The target was an NAD-dependent epimerase/dehydratase domain-containing protein from ecological metagenomes.

Target sequence: MPIKEDVRRNHGTPYALQKLIGEQYVCMYATLYGVPGISLIYSNVFGTRRQTEKGAYPNVLAAFSKQKKELGRLLITGDGEQTRDFIHVYDVVDANLKAALSDVGDGSVLNISSGRQTSINAIAGFFDCPVDYIEPRPGEARHLVLDPTKARDILGWSCKISLEKGIKLYFSS

Starting nanobody, numbered sequentially along the chain: EVQLVESGGGVVQPGGSLRLSCVASRIDFRFNVMAWYRQTPGNQRDWLATISLGGYGNYADSVKGRFTVSRDNAKNTVYLQMNSLRPEDTALYYCRDKVDGYWGQGTLVTVSS

Predicted structure:
């Protein structure tokens, strides 16, 4: 189920999310971006290879690119059917522009995400190399997908870059 | 509209083999990561295998060594070769487009003596 912004406040979710982000192999991360009165939480952001490798937290695309180059194979924890939310950097830039131009100034918190579930096996399939399945990490969430509805309602923002287009842009960089 | 159509299911004795096919229409098969799943009554669909864009297969432990996934991009078709079948392999088998999440209708495989 997509995660709504308020879950973190009511159920100990912020602590659980911080713990998941601290894991070595994270497909989603939260980043607060400061615009007066609006906070943006990103799902797993990707862009060009350089942009993706320079992110605040490594994501699976950057990890898989390194593994393919160095090992000739990809390492997946568990069965690879866990899902994450991937959003292209162009959609994140659009959200930041809309937030900067907005008059909303009361501490609103908005998920900036695609809202789509993408399995790690699907991501691995784009790298076209062998995969080894390794021990699952304790406490690894099966599905981590953010609900972007509030960003649509407040900013008129929605995700425009499909996974296919975003992945094509990633590999052509 | 994307359509995925599985075929090749049937009844087979333990130790036998079947080859399933999944024909895809109205998708860019060259940019398509495909997978096979199966479902027994009352349970969720279990992932079996994924095939990469260029044809690398990756498998669940339960079927590794017995099942082989392959693809023919010219025919927009993925295959699942199932060998050494067991009664526990009796299920409805689905193919899936892992990019957009489309499912086929399923083809029934029954393994019984």
């Amino acid at each position: 189920m997509p995660i709504k912004e308020d879950v973190r406040r009511n159920h100990g979710t912020p602590y659980a999310l911080q713990k998941l982000i601290g894991e070595q192999y994270v497909c989603m991360y939260a980043t607060l971006y400061g615009v007066p009165g609006i906070s943006l939480i990103y799902s797993n952001v990707f862009g060009t290879r350089r942009q993706t490798e320079k992110g605040a937290y490594p994501n699976v695309l950057a990890a898989f690119s390194k593994q393919k180059k160095e090992l000739g194979r990809l390492l997946i924890t568990g069965d690879g059917e866990q899902t994450r939310d991937f959003i292209h950097v162009y959609d994140v830039v659009d959200a930041n522009l809309k937030a900067a131009l907005s008059d909303v100034g009361d501490g609103s918190v908005l998920n900036i995400s695609s809202g789509r579930q993408t399995s790690i096996n699907a991501i691995a399939g784009f790298f076209d190399c062998p995969v080894d399945y390794i021990e699952p990490r304790p406490g690894e969430a099966r599905h981590l997908v953010l609900d972007p509805t509030k960003a649509r309602d407040i900013l008129g923002w929605s995700c425009k870059i499909s996974l296919e287009k975003g992945i094509k842009l990633y590999f052509s960089s | 509209e994307v359509q995925l159509v599985e075929s090749g299911g049937g009844v087979v004795q333990p130790g036998g083999s079947l080859r399933l096919s999944c024909v895809a229409s109205r998708i860019d098969f060259r940019f398509n990561v495909m997978a096979w799943y199966r479902q027994t009554p009352g349970n969720q669909r279990d992932w079996l295998a994924t095939i990469s864009l260029g044809g690398y297969g990756n498998y669940a432990d339960s079927v590794k060594g017995r099942f082989t996934v392959s693809r023919d991009n010219a025919k927009n078709t993925v295959y699942l070769q199932m060998n050494s079948l067991r009664p526990e392999d009796t299920a409805l088998y689905y193919c899936r487009d892992k990019v957009d999440g489309y499912w086929g209708q399923g083809t029934l495989v029954t393994v019984s003596s």

Every structure and binding outcome here was predicted by computer, and none was measured.

The R30->G + N32->S mutant of the first trial was predicted to bind the target more avidly than the starting nanobody, and it became the parent sequence. Both positions lie in the nanobody's CDR1, and neither made a steady contact with the target before or after, so contacts did not explain the gain. Smaller residues may have helped the loop settle, but the two mutations' contributions could not be separated.

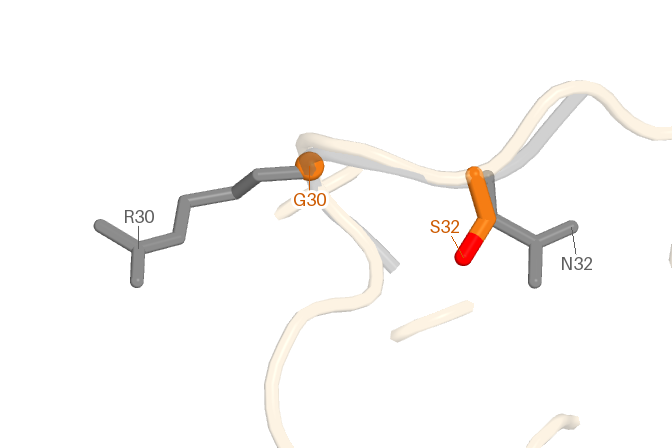
R30->G + N32->S, with no target residue near enough to draw; in the close-ups, old side chains are gray, new ones orange and target residues blue. Throughout, dashed lines are the polar contacts of just the one model drawn; some don't hold up in repeat predictions, and the text doesn't count them.

Predicted binding by the L53->R + V99->W variant trailed far behind that of the parent sequence. In CDR2, arginine kept the leucine's backbone hydrogen bond to target G125 and its packing against F126, adding a hydrogen bond to the F126 backbone and a salt bridge to D128. In CDR3, valine had rested against target F126 and E164, while tryptophan also reached L163 and I167 and hydrogen-bonded to E164. The added contacts did not account for the loss, though one or both larger side chains may have been awkward to accommodate.

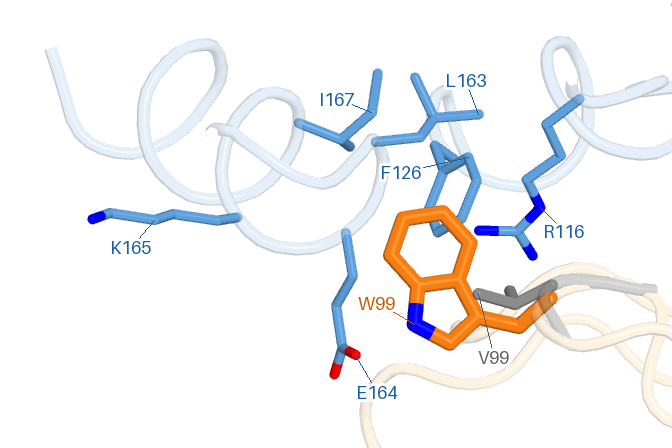
V99->W with target F126, L163, E164 and I167.

With D28->S in the sequence, modelled affinity was much lower. This CDR1 aspartate had formed a salt bridge with target K168, despite sitting near the like charge of E164. Serine hydrogen-bonded to E164 but gave up the bridge. Contacts shifted elsewhere too: the nanobody's F31 traded target K168 for L163, and its framework residues Y37 and W47 stopped packing against target E81. The attraction to K168 was apparently worth more than relief from E164.

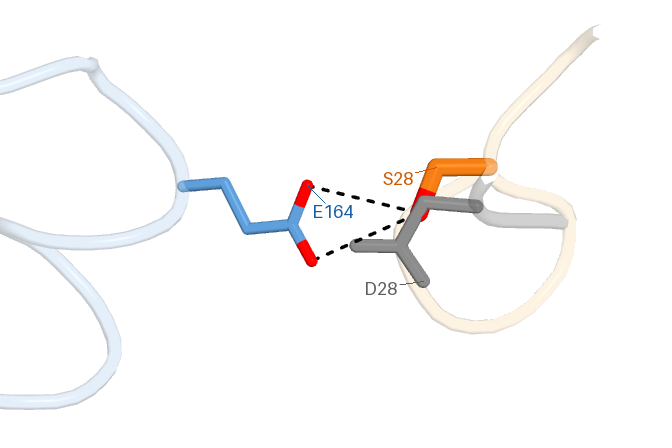
D28->S near target E164, with the old binder laid onto the new pose.

The K98->V mutant was expected to bind more tightly than the parent sequence, and it was carried forward. The CDR3 lysine had made a salt bridge with target E81, hydrogen-bonded to S119 and packed against A122. Valine kept only the A122 contact. A lysine pays to shed water and fix its flexible chain, and here its polar bonds may not have covered that cost. A compact hydrophobic group seemed the better neighbor for the target's alanine.

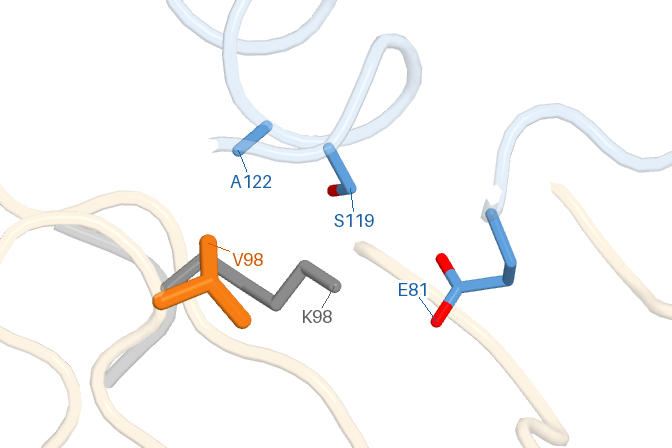
K98->V with target E81, S119 and A122.

Computed binding by the Y56->H + N58->W variant fell well short of the parent's. At CDR2 position 56, histidine preserved the tyrosine's packing on target D128, C129 and P130 and added a hydrogen bond to D128. At 58, asparagine had lain against target V131 and Y133, and tryptophan extended that to A124 and G125 while hydrogen-bonding to Y133. Nothing in these contacts explained the drop, and neither mutation could be singled out.

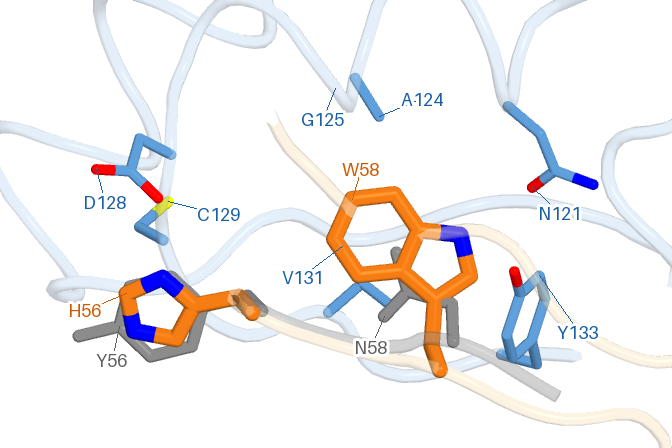
Y56->H + N58->W with target A124, G125, D128, C129, V131 and Y133.

Once Y56->F was introduced alone, predicted affinity was essentially unchanged, and the parent kept its tyrosine. Phenylalanine covered the same target residues, D128, C129 and P130. This suggested that the ring did the work at this position and the hydroxyl added little.

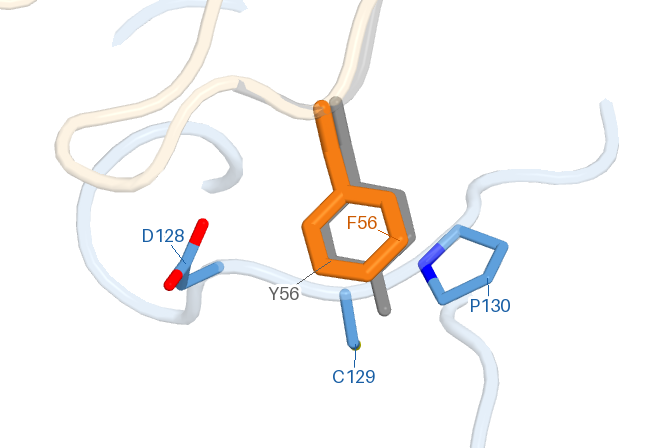
Y56->F with target D128, C129 and P130.

The F31->V mutant was predicted to bind far less avidly than the parent sequence. From CDR1, phenylalanine had spanned target F126, E164, I167 and K168, a helical surface offering an aromatic ring, an aliphatic side chain and the nonpolar stems of two charged ones. Valine reached only E164, and the salt bridge between nanobody D28 and target K168 disappeared as well. The large ring probably both filled this patch and steadied the loop around it.

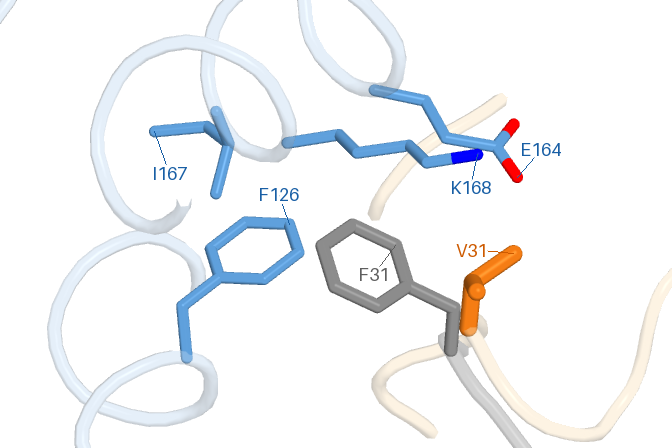
F31->V with target F126, E164, I167 and K168.

Binding by the S52->D + Y56->G variant was computed to be much weaker than the parent's. The CDR2 serine had nestled against target G125 and D128, hydrogen-bonding to the latter, while the tyrosine covered D128 through P130. The variant could not be placed on the target with confidence, so its contacts were unknown. Putting a negative charge beside D128 and removing the ring were both plausible causes.

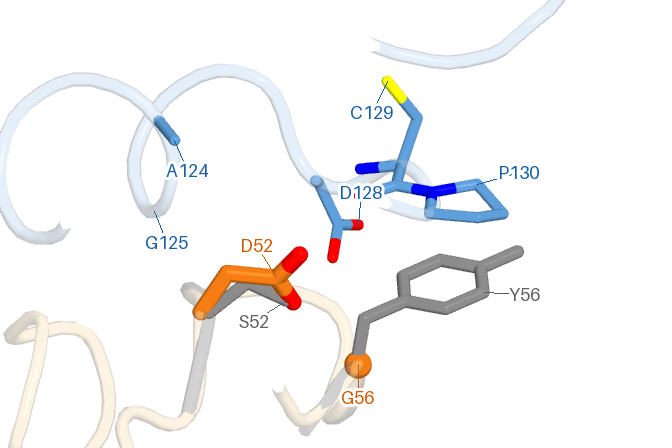
S52->D + Y56->G, laid onto the earlier design's pose, with target G125, D128, C129 and P130.

Once L53->P was in the sequence, expected affinity dropped sharply. Proline still touched target F126, but the backbone hydrogen bond to G125 was gone, as fits a residue with no amide hydrogen to donate. Nanobody S52 also lost its packing on G125, and N58 came away from target Y133. A new contact between nanobody V99 and target L163 evidently did not make up for the loosened CDR2.

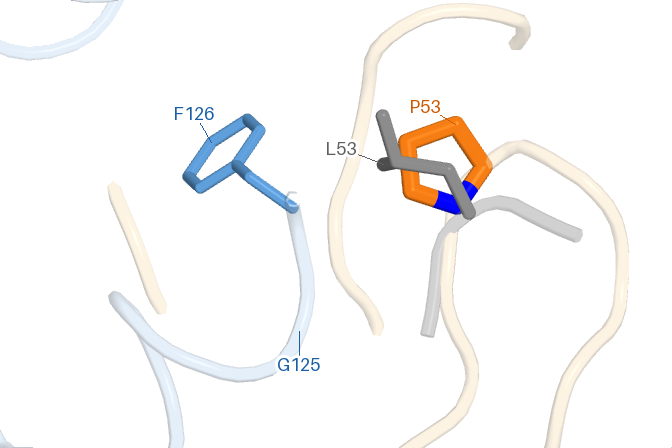
L53->P with target G125 and F126.

The L53->A mutant was predicted to bind less avidly than the parent, though the loss was smaller than with proline. Alanine only grazed target G125 and D128, keeping neither the F126 packing nor the backbone hydrogen bond. Again, nanobody N58 left target Y133 and V99 picked up L163. Since alanine can donate that bond, the leucine side chain may have been helping to hold the backbone in position by leaning on F126.

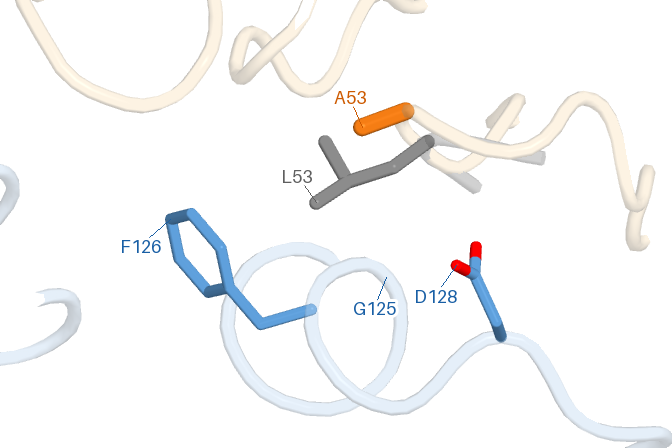
L53->A with target G125, F126 and D128.

Modelled binding by the S52->I variant lagged far behind the parent's, and no reliable pose emerged. Isoleucine has no hydroxyl to replace the serine's hydrogen bond with target D128. Its branched bulk was probably also too much for a spot so close to the target's G125.

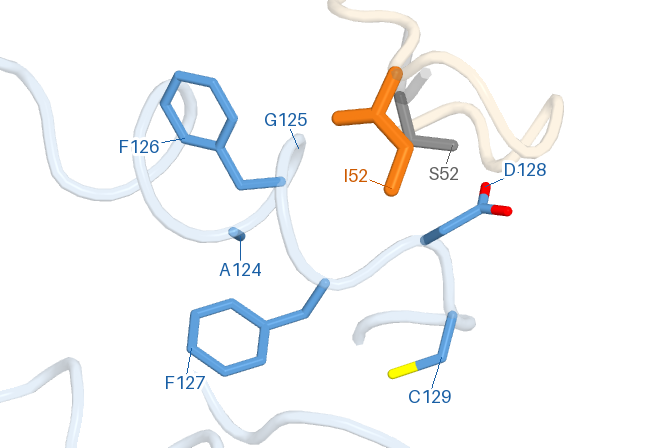
S52->I, laid onto the earlier design's pose, with target A124, G125, F126 and D128.

With S52->G in place, predicted affinity was lower, though less drastically than with isoleucine. Glycine made only glancing contact with target G125 and D128 and lost the serine's hydrogen bond, while the backbone of nanobody G55 gained one to D128. Taken together, the mutations at 52 suggested a tight space best filled by a small hydrogen-bond donor.

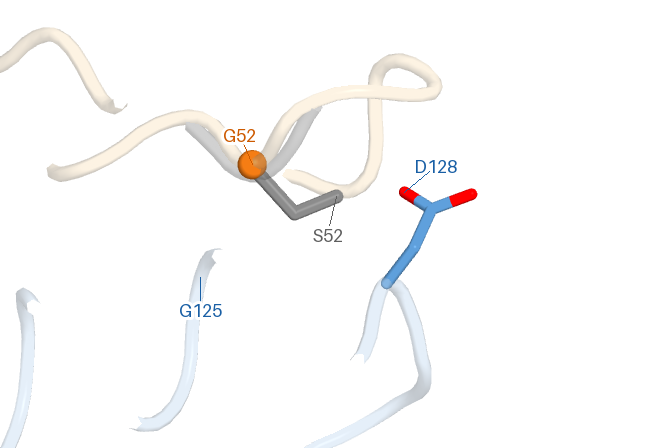
S52->G with target G125 and D128.

The D28->E mutant was expected to hold the target less firmly than the parent sequence. Glutamate kept the negative charge, yet it made no lasting contact with the target, and the salt bridge to K168 was lost. Charge alone was apparently not enough, and the shorter aspartate may have placed its carboxylate better between target K168 and E164.

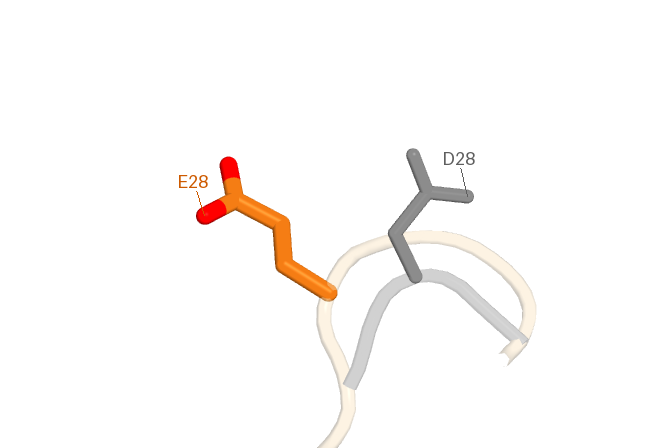
D28->E, with the old binder laid onto the new pose and no target residue near enough to draw.

Predicted binding by the N58->F variant surpassed that of the parent, and this became the new parent sequence. Phenylalanine kept the asparagine's contacts with target V131 and Y133 and added A124 and G125, laying a flat nonpolar ring across two strand residues and the neighboring helix. Tryptophan had reached the same four residues in a variant that fared much worse, so coverage alone did not guarantee a gain. Either tryptophan fitted less well or the accompanying Y56->H was responsible for that loss.

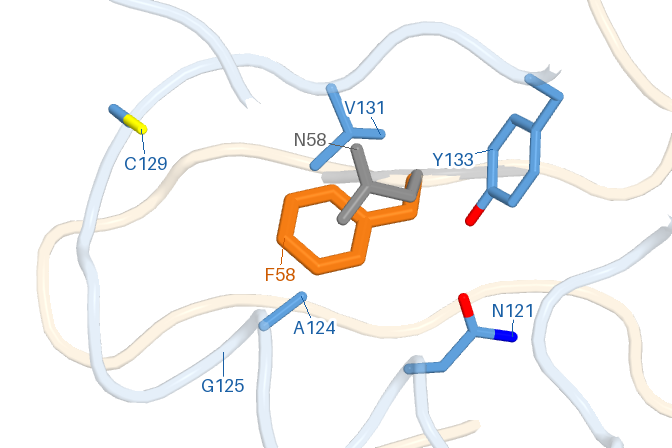
N58->F with target A124, G125, V131 and Y133.

Once D28->N + F58->E were in the sequence, computed affinity was far lower, and the parent was retained. Like serine before it, asparagine at 28 hydrogen-bonded to target E164 and lacked the K168 salt bridge. Glutamate at 58 touched target V131 and hydrogen-bonded to its backbone, but abandoned A124, G125 and Y133. Each mutation removed interactions that earlier trials had favored, although their shares of the loss were unknown.

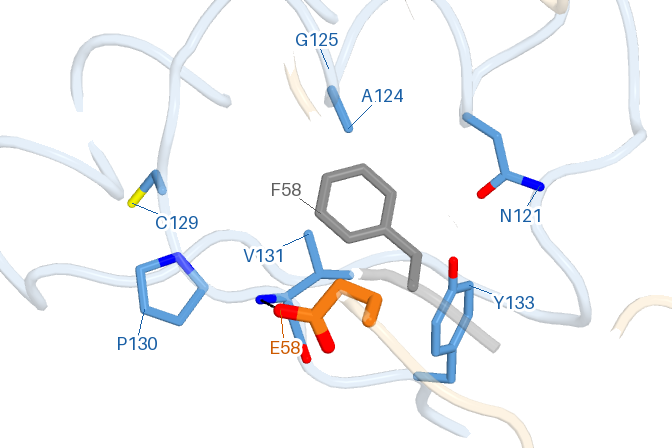
F58->E with target A124, G125, V131 and Y133.

The best design overall carried R30->G + N32->S + K98->V + N58->F. It had a confidently modelled interface and was predicted to bind far better than the starting nanobody.

Final sequence: EVQLVESGGGVVQPGGSLRLSCVASRIDFGFSVMAWYRQTPGNQRDWLATISLGGYGFYADSVKGRFTVSRDNAKNTVYLQMNSLRPEDTALYYCRDVVDGYWGQGTLVTVSS

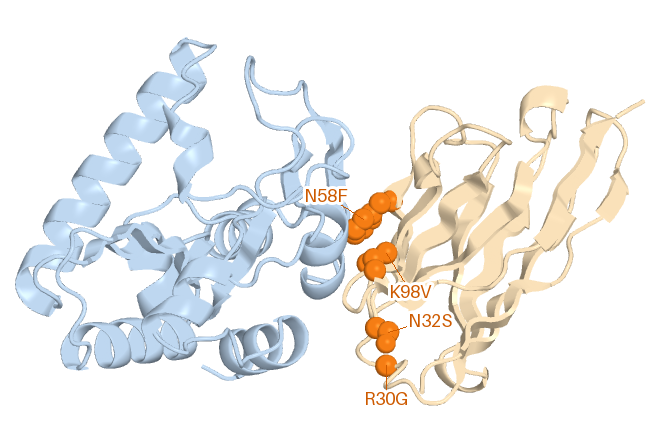
The whole final complex, with the target in pale blue, the binder in pale orange and the side chains that differ from the start as orange spheres.

On this target, the predictions favored a binder that gathered nonpolar side chains around the helix carrying A122, G125 and F126. That meant phenylalanine at nanobody position 31 for target F126, I167 and their charged neighbors, leucine at 53 against F126, and phenylalanine at 58 across A124, G125, V131 and Y133. Valine was preferred to lysine at 98, beside target A122, and either tyrosine or phenylalanine served at 56, over D128 through P130. The polar interactions worth keeping appeared to be precisely placed ones: nanobody S52 to target D128, the backbone of nanobody L53 to target G125, and nanobody D28 to target K168, where even glutamate fell short.

The predictions argued against shrinking 31 or 53, putting proline at 53, and either enlarging or removing the side chain at 52. They also disfavored both tryptophan-containing pairs despite their extra contacts, while a mutation that gave up a salt bridge at 98 came out ahead. A close fit seemed to matter more here than added hydrogen bonds or charge pairs.